Shaping a Minibinder to the Head Decoration Protein

A histidine on one strand of the head decoration protein meets both helices of an 80-residue minibinder, offering them a ring to rest against and nitrogens for hydrogen bonding. All structures and effects described here are computed rather than measured, and come from comparing predicted interfaces.

Target sequence: MNVKTETVTATKEILYNDHYVGKPYTVSATGVTANSEGKKIVPAGTILPANDATAEGVLLFDTNVTDGDRTATIVIHGFIKSAALPAAPAAEAKTALKDIQFIG

Starting binder: SSSSLDAEIAALERWLREYKDYEKFVKDILAAGKPSDGSVASPEEIAWIKKNGKRYLKKIKKEIKETKKKIEKKKAKKAQ

The two are predicted to dock like this:
Amino acid sequence: MNVKTETVTATKEILYNDHYVGKPYTVSATGVTANSEGKKIVPAGTILPANDATAEGVLLFDTNVTDGDRTATIVIHGFIKSAALPAAPAAEAKTALKDIQFIG
Amino acid sequence: SSSSLDAEIAALERWLREYKDYEKFVKDILAAGKPSDGSVASPEEIAWIKKNGKRYLKKIKKEIKETKKKIEKKKAKKAQ
């Protein structure tokens, strides 16, 4: 069973399988560096709010915050491919994310 | 803005409905080993629920309560 709060037809690159629980999460534009096209993109697989003991979930899709904060989806329970993430999960983040299994 | 706040509230309300459905799914797996709606649960999720499900139900209940409060706060802010 899949529990989703927002559904996009794009490939879910970070998911090991199709089982996950998503939750609405406001992604902050604060501190996000614009790319060469002037866009502020928080990449899929980013651990939010930070890759540390405060972690609440893993961002499901690339999220464009160029024009300000954006409501998106974080995975709060599921099976995630560690190799597909933009940065390796910190040990403290894994401890905080008790309901996520990082595969690989 | 008021329209952004409406979208946030709608997303949270949709998530509450889906999360309550997931709570039932967890309860069904703990009680009967399978979903009551005829769907097929993955072996990985069944195994995870058998190990973690009782703890996770407590978390779901807490998160539903907190989300209802968040929705009420956002509705009150909208009315101002």
């Amino acid at each position: 069973m899949n529990v989703k709060t927002e559904t996009v037809t794009a490939t879910k690159e970070i998911l090991y399988n199709d089982h996950y629980v998503g939750k609405p999460y406001t992604v902050s534009a604060t501190g996000v560096t614009a790319n060469s096209e002037g866009k502020k993109i928080v990449p899929a697989g980013t651990i939010l709010p930070a890759n540390d003991a405060t972690a609440e979930g893993v961002l499901l899709f690339d999220t464009n915050v160029t024009d300000g904060d954006r409501t998106a989806t974080i995975v709060i329970h599921g099976f995630i491919k560690s190799a597909a993430l933009p940065a390796a999960p910190a040990a403290e983040a894994k401890t905080a994310l008790k309901d996520i299994q990082f595969i690989g | 803005s008021s329209s952004s706040l409406d979208a946030e509230i709608a997303a949270l309300e949709r998530w509450l409905r889906e999360y309550k459905d997931y709570e039932k799914f967890v309860k069904d797996i703990l009680a009967a080993g399978k979903p009551s709606d005829g769907s097929v649960a993955s072996p990985e999720e069944i195994a995870w629920i058998k190990k973690n499900g009782k703890r996770y139900l407590k978390k779901i209940k807490k998160e539903i309560k907190e989300t209802k409060k968040k929705i009420e706060k956002k509705k009150a802010k909208k009315a101002q």

This histidine, H77, initially forms hydrogen bonds with binder Y22 and E45 and lies against W48 and Y56. The binder's first helix also covers target V21 to P24, while R55 and K59 of its second helix form salt bridges with target D99. Every substitution is made in the binder and judged against the parent, the best design so far.

For the E18S variant, predicted affinity for the target falls. E18, in the first helix, has no consistent partner in the starting complex, and the variant cannot be placed reliably, so contacts do not explain the loss. Serine's lower helix propensity may contribute.

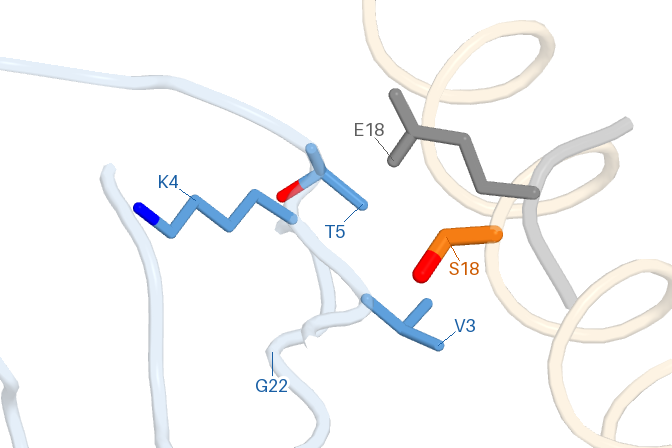
E18S near target V3, K4, T5 and G22, with the old side chain gray, the new one orange and target residues blue. Only one of the repeated predictions is pictured each time, with dashes for its possible hydrogen bonds; some don't hold up in repeat predictions, and the text doesn't count them.

Judged against the parent, E45K confers greatly diminished predicted binding. The glutamate, in the second helix, forms hydrogen bonds with target H19 and H77, whereas the lysine variant finds no dependable position. Lysine reverses the charge and cannot accept hydrogen bonds, which probably suits these histidines poorly.

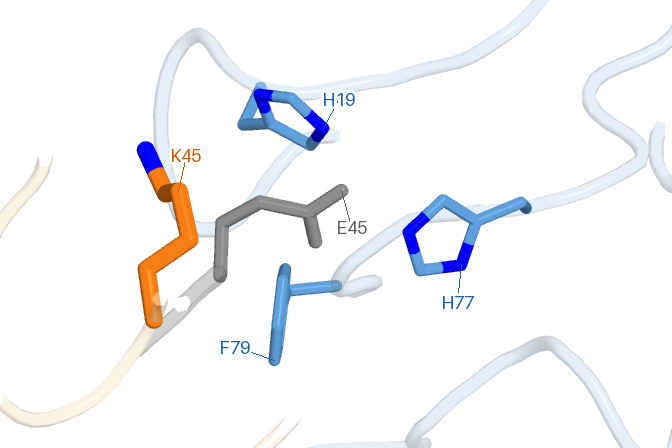
E45K with target H19, H77 and F79.

When it comes to Y56I, modelled binding gets much better. Tyrosine in the second helix lies against target H77 and D99, which isoleucine only grazes, and the binder resettles. Binder Y22 trades its hydrogen bond to H77 for contact with target Y20 and G78, and E18 gains a hydrogen bond to the backbone of target G22. Binder E44 and E45 give up packing against target F79 and H19, respectively. A compact side chain at 56 seems to let the first helix seat better, and Y56I becomes the parent.

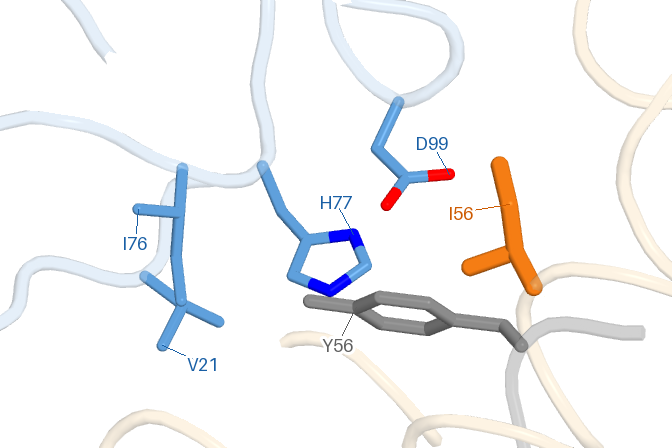
Y56I with target V21, I76, H77 and D99.

If F25A is introduced, binding is expected to weaken sharply. F25, in the first helix, rests against the rings of target H19 and F79, and without it the binder's placement becomes uncertain. A methyl group is presumably too small to cover this aromatic patch.

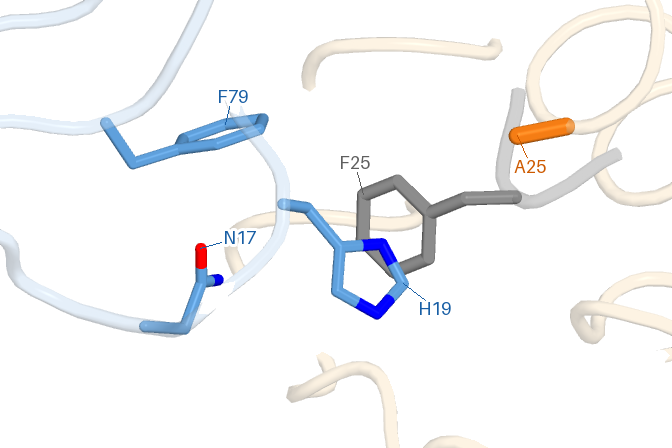
F25A with target N17, H19 and F79.

For the I9E variant, predicted affinity stays about level. Neither side chain at this first-helix position keeps contact with the target, which may explain why so large a chemical change matters so little. The parent keeps I9.

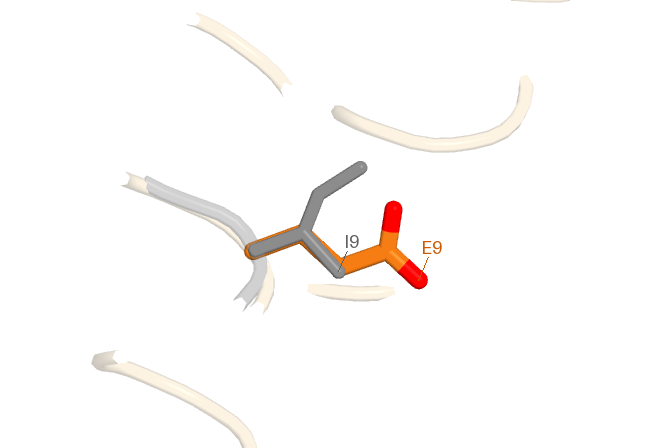
I9E, with no target residue near enough to draw.

Compared with the parent, K59R gives weaker computed binding. Both side chains lie against target D99 and form a salt bridge with it, so the contacts leave the decline unexplained. Conserving a charge does not guarantee an equivalent interface.

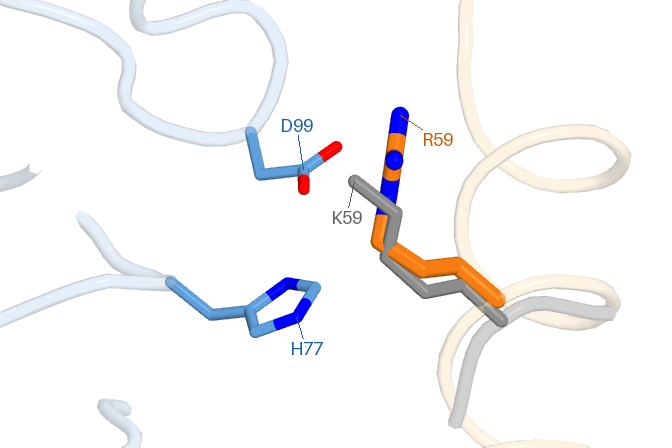
K59R with target H77 and D99.

With S42H, predicted binding gets worse. The serine, in a binder loop, merely brushes target Y16, and histidine makes fuller contact. Elsewhere, binder I56 settles against target D99, but W48 loses target I100. That loss may outweigh the gains.

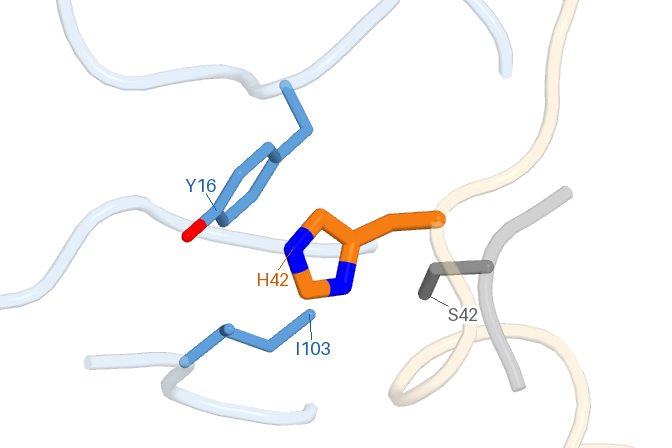
S42H with target Y16 and I103.

If E44M is placed in the second helix, binding is predicted to weaken. Glutamate contacts target I103, and methionine also reaches Y16 and F79, but the binder moves. Its W15 gains target G22 and T73, its Y19 replaces E18 in bonding to the G22 backbone, and its Y22 loses target Y20 and G78. The added hydrophobic contact apparently comes at the expense of a better fit elsewhere.

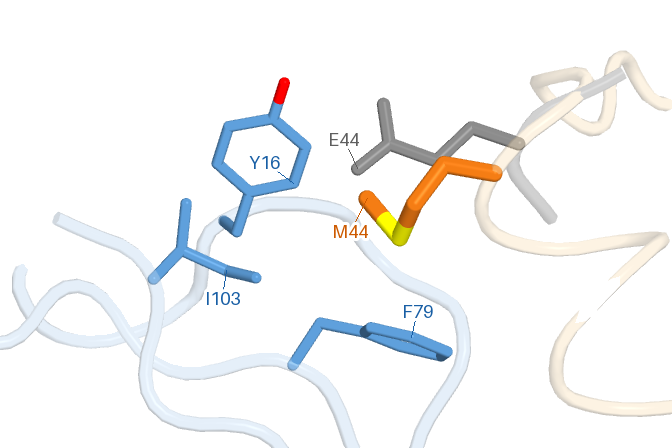
E44M with target Y16, F79 and I103.

For the I49W/R55M variant, predicted affinity falls steeply. In the parent's second helix, I49 touches target F79, while R55 pairs with target D99 and donates a hydrogen bond to the K98 backbone. The variant yields no trustworthy complex. Tryptophan may crowd F79, and methionine cannot replace arginine's polar bonds, but this trial cannot apportion the blame.

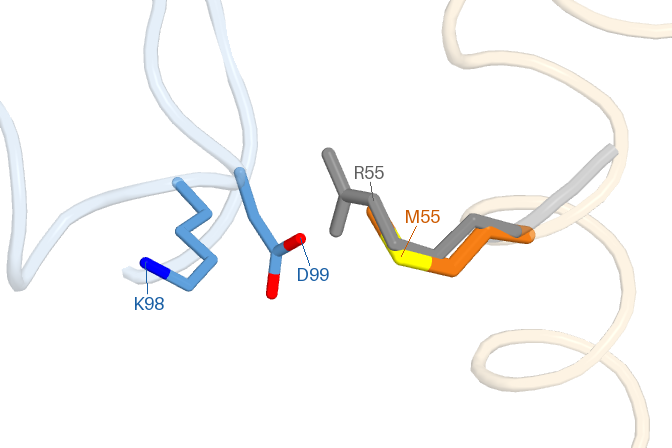
R55M, from I49W/R55M, with target K98 and D99.

Judged against the parent, Y22L confers much weaker modelled binding. The tyrosine spans target H19, Y20, V21, H77, G78 and F79. Leucine keeps only H19, V21 and H77, and binder W48 also loses target I100. Hydrophobicity alone seems insufficient where a broad ring bridges neighbouring stretches of the target.

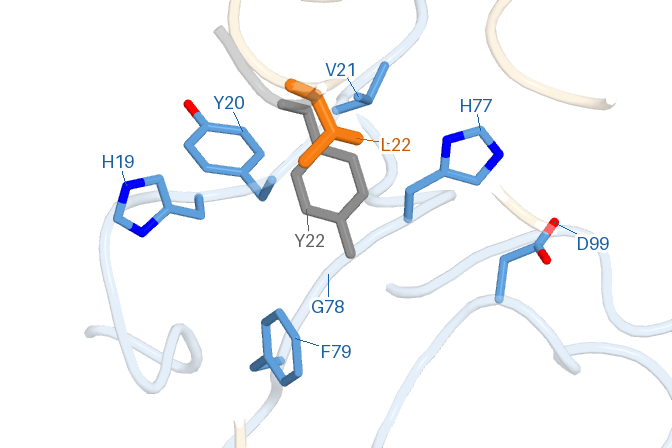
Y22L with target H19 to V21 and H77 to F79.

When it comes to I49L, predicted binding stays roughly where it was. Leucine meets target F79 as isoleucine does, suggesting that either branching pattern serves in a hydrophobic side chain of this size. The parent retains I49.

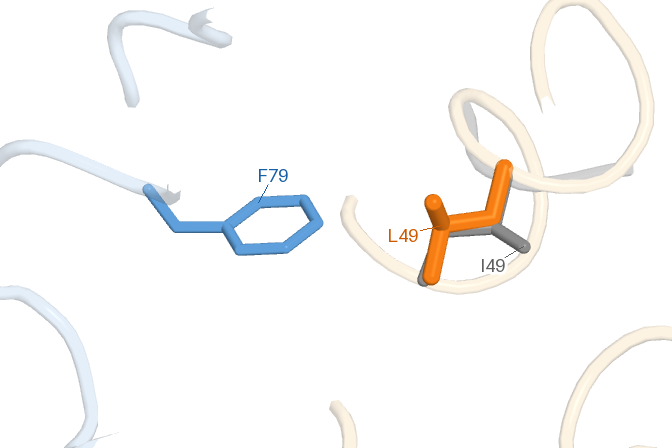
I49L with target F79.

If Y22S is introduced, binding is expected to weaken greatly. Serine only skims target Y20 and V21, and the binder repositions. Binder W15 gains target G22 and T73, and Y19 takes over the G22 backbone bond from E18, but F25 loses target F79. A hydroxyl without the ring appears unable to hold this part of the interface.

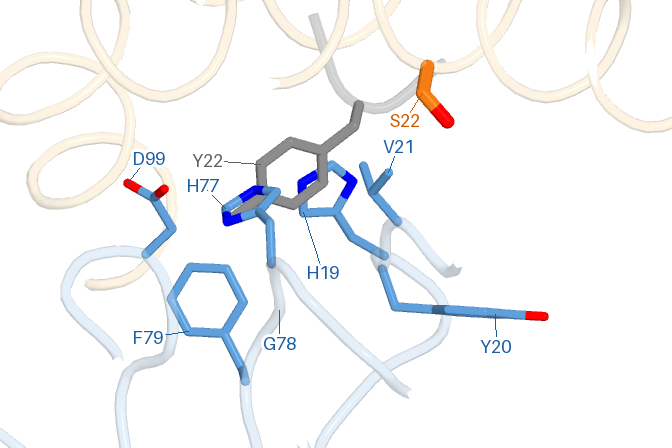
Y22S with target H19 to V21 and H77 to F79.

For the R55V variant, computed affinity falls. Arginine's salt bridge to target D99 and hydrogen bond to the K98 backbone both disappear, and valine makes no lasting contact in return. Reaching this target loop probably takes a long, positively charged side chain.

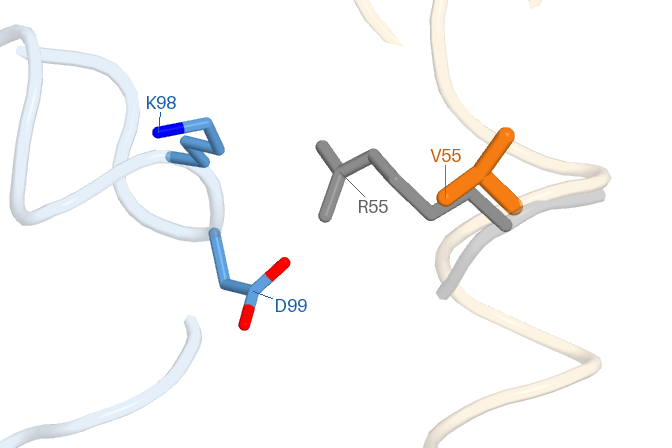
R55V with target K98 and D99.

Relative to the parent, F25Q confers far poorer predicted binding. Where phenylalanine lies against target H19 and F79, glutamine leaves the binder without a well-defined position. Taken with the alanine result, this suggests that the patch needs a large nonpolar face, which an amide cannot supply.

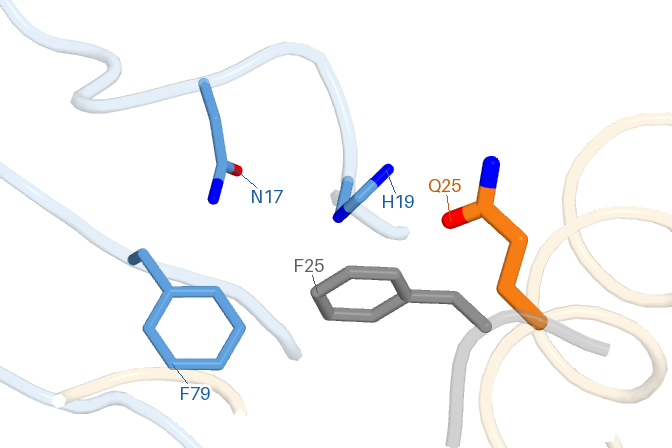
F25Q with target N17, H19 and F79.

With Y22I/E44K, modelled binding gets much worse. Of tyrosine's target partners, isoleucine keeps only H19 and H77. Position 44 exchanges contact with target I103 for a backbone hydrogen bond to Q101, and binder K59 gains target H77. The missing ring is a plausible cause given the other Y22 variants, although neither substitution is tested alone.

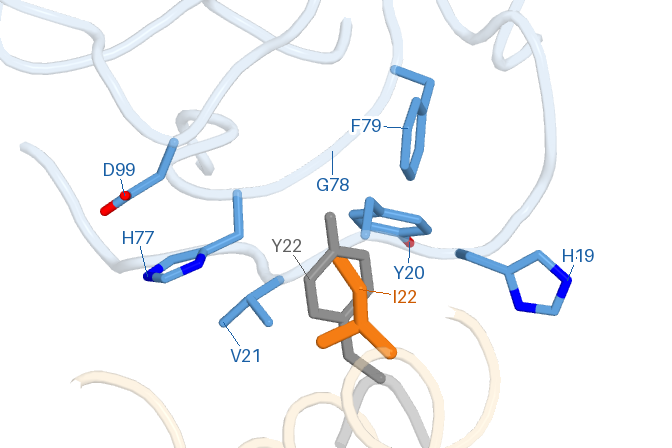
Y22I, from Y22I/E44K, with target H19 to V21 and H77 to F79.

If I56M is introduced, binding is predicted to weaken severely. Isoleucine makes only glancing contact with target H77 and D99, yet the methionine variant cannot be docked with confidence. Since tyrosine also fares far worse than isoleucine, this position may need a short, branched shape.

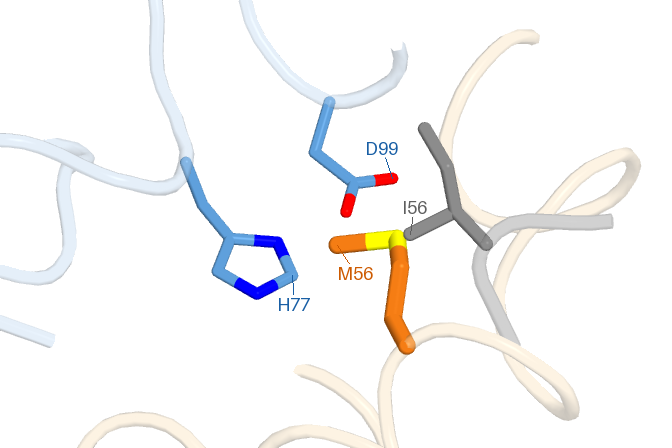
I56M with target H77 and D99.

For the Y19M variant, predicted affinity rises. Both side chains reach from the first helix to target V21, but with methionine present, binder W15 also meets target I76. The slimmer, flexible residue may let its neighbour approach more closely. Y19M joins Y56I in the parent.

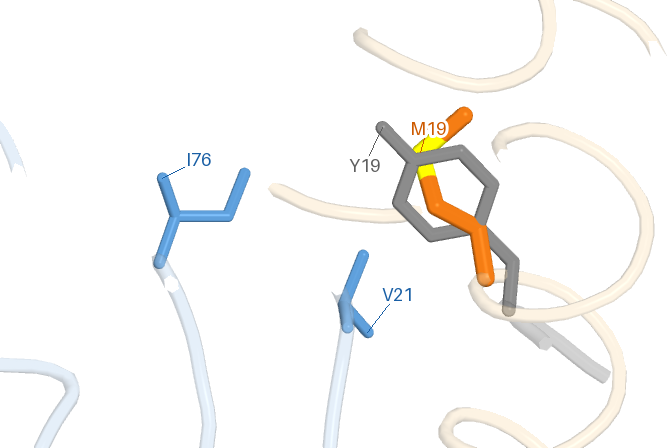
Y19M with target V21 and I76.

Judged against this parent, I49R confers greatly diminished predicted binding. Isoleucine sits against target F79, whereas the arginine variant has no reliable placement. A long, charged side chain is probably hard to accommodate in this nonpolar contact, which tolerates leucine.

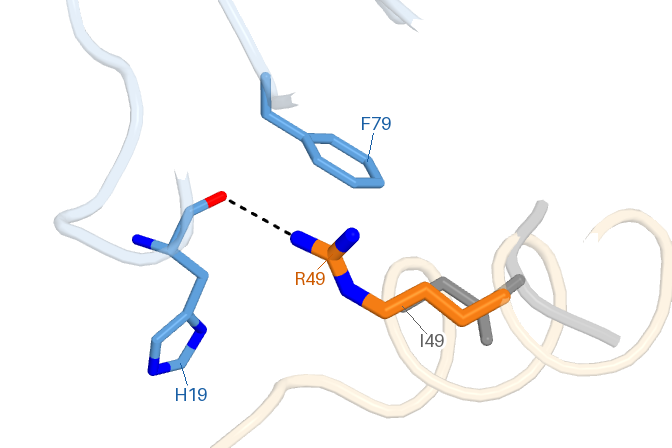
I49R with target H19 and F79.

When it comes to W15Y/A41V, modelled binding gets better. Tyrosine keeps tryptophan's contacts with target K23, P24 and I76 and adds V21 and G22. In the binder loop, valine lightly touches target N17 where alanine has no regular partner, and binder I56 now rests against target H77. The smaller ring may fit the strand better, but either substitution could account for the gain. Both are carried forward.

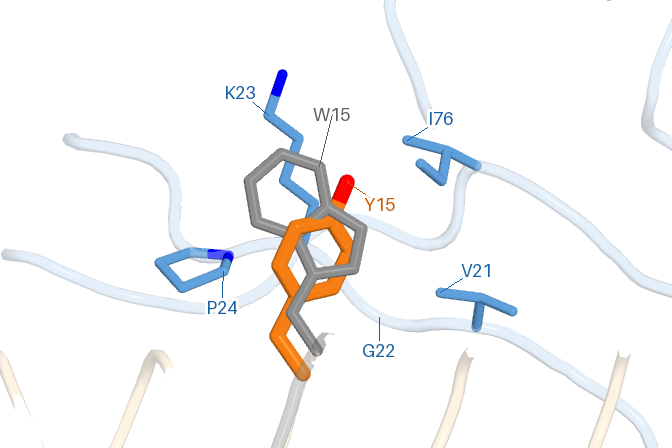
W15Y, from W15Y/A41V, with target V21 to P24 and I76.

The best design overall is therefore W15Y/Y19M/A41V/Y56I. It has a confidently modelled interface and is predicted to bind far better than the starting binder.

Final sequence: SSSSLDAEIAALERYLREMKDYEKFVKDILAAGKPSDGSVVSPEEIAWIKKNGKRILKKIKKEIKETKKKIEKKKAKKAQ

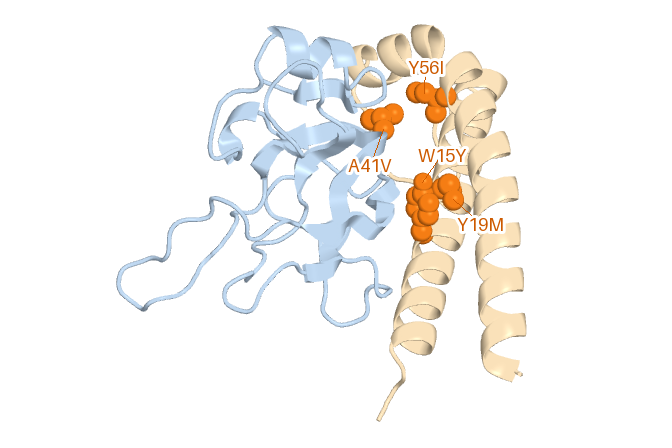
The whole final complex, with the target pale blue, the binder pale orange and the side chains that differ from the start as orange spheres.

Against this target, the predictions favor a first helix with aromatic rings at 22 and 25: tyrosine bridging target H19 to V21 and H77 to F79, and phenylalanine against target H19 and F79. They also favor glutamate at 18 by the target G22 backbone, methionine at 19 against target V21, and tyrosine at 15 along the same strand, at least when paired with valine at 41.

In the second helix, they favor glutamate at 45, a medium aliphatic residue at 49 against target F79, compact isoleucine at 56 beside target H77, and arginine at 55 with lysine at 59 around target D99. Binder W48 covers target F79 and D99 to Q101, though no alternative is tested. The changes to avoid are removing the rings at 22 or 25, lengthening 56, placing positive charge at 45 or 49, and adding contact at 42 or 44 that disturbs the central packing.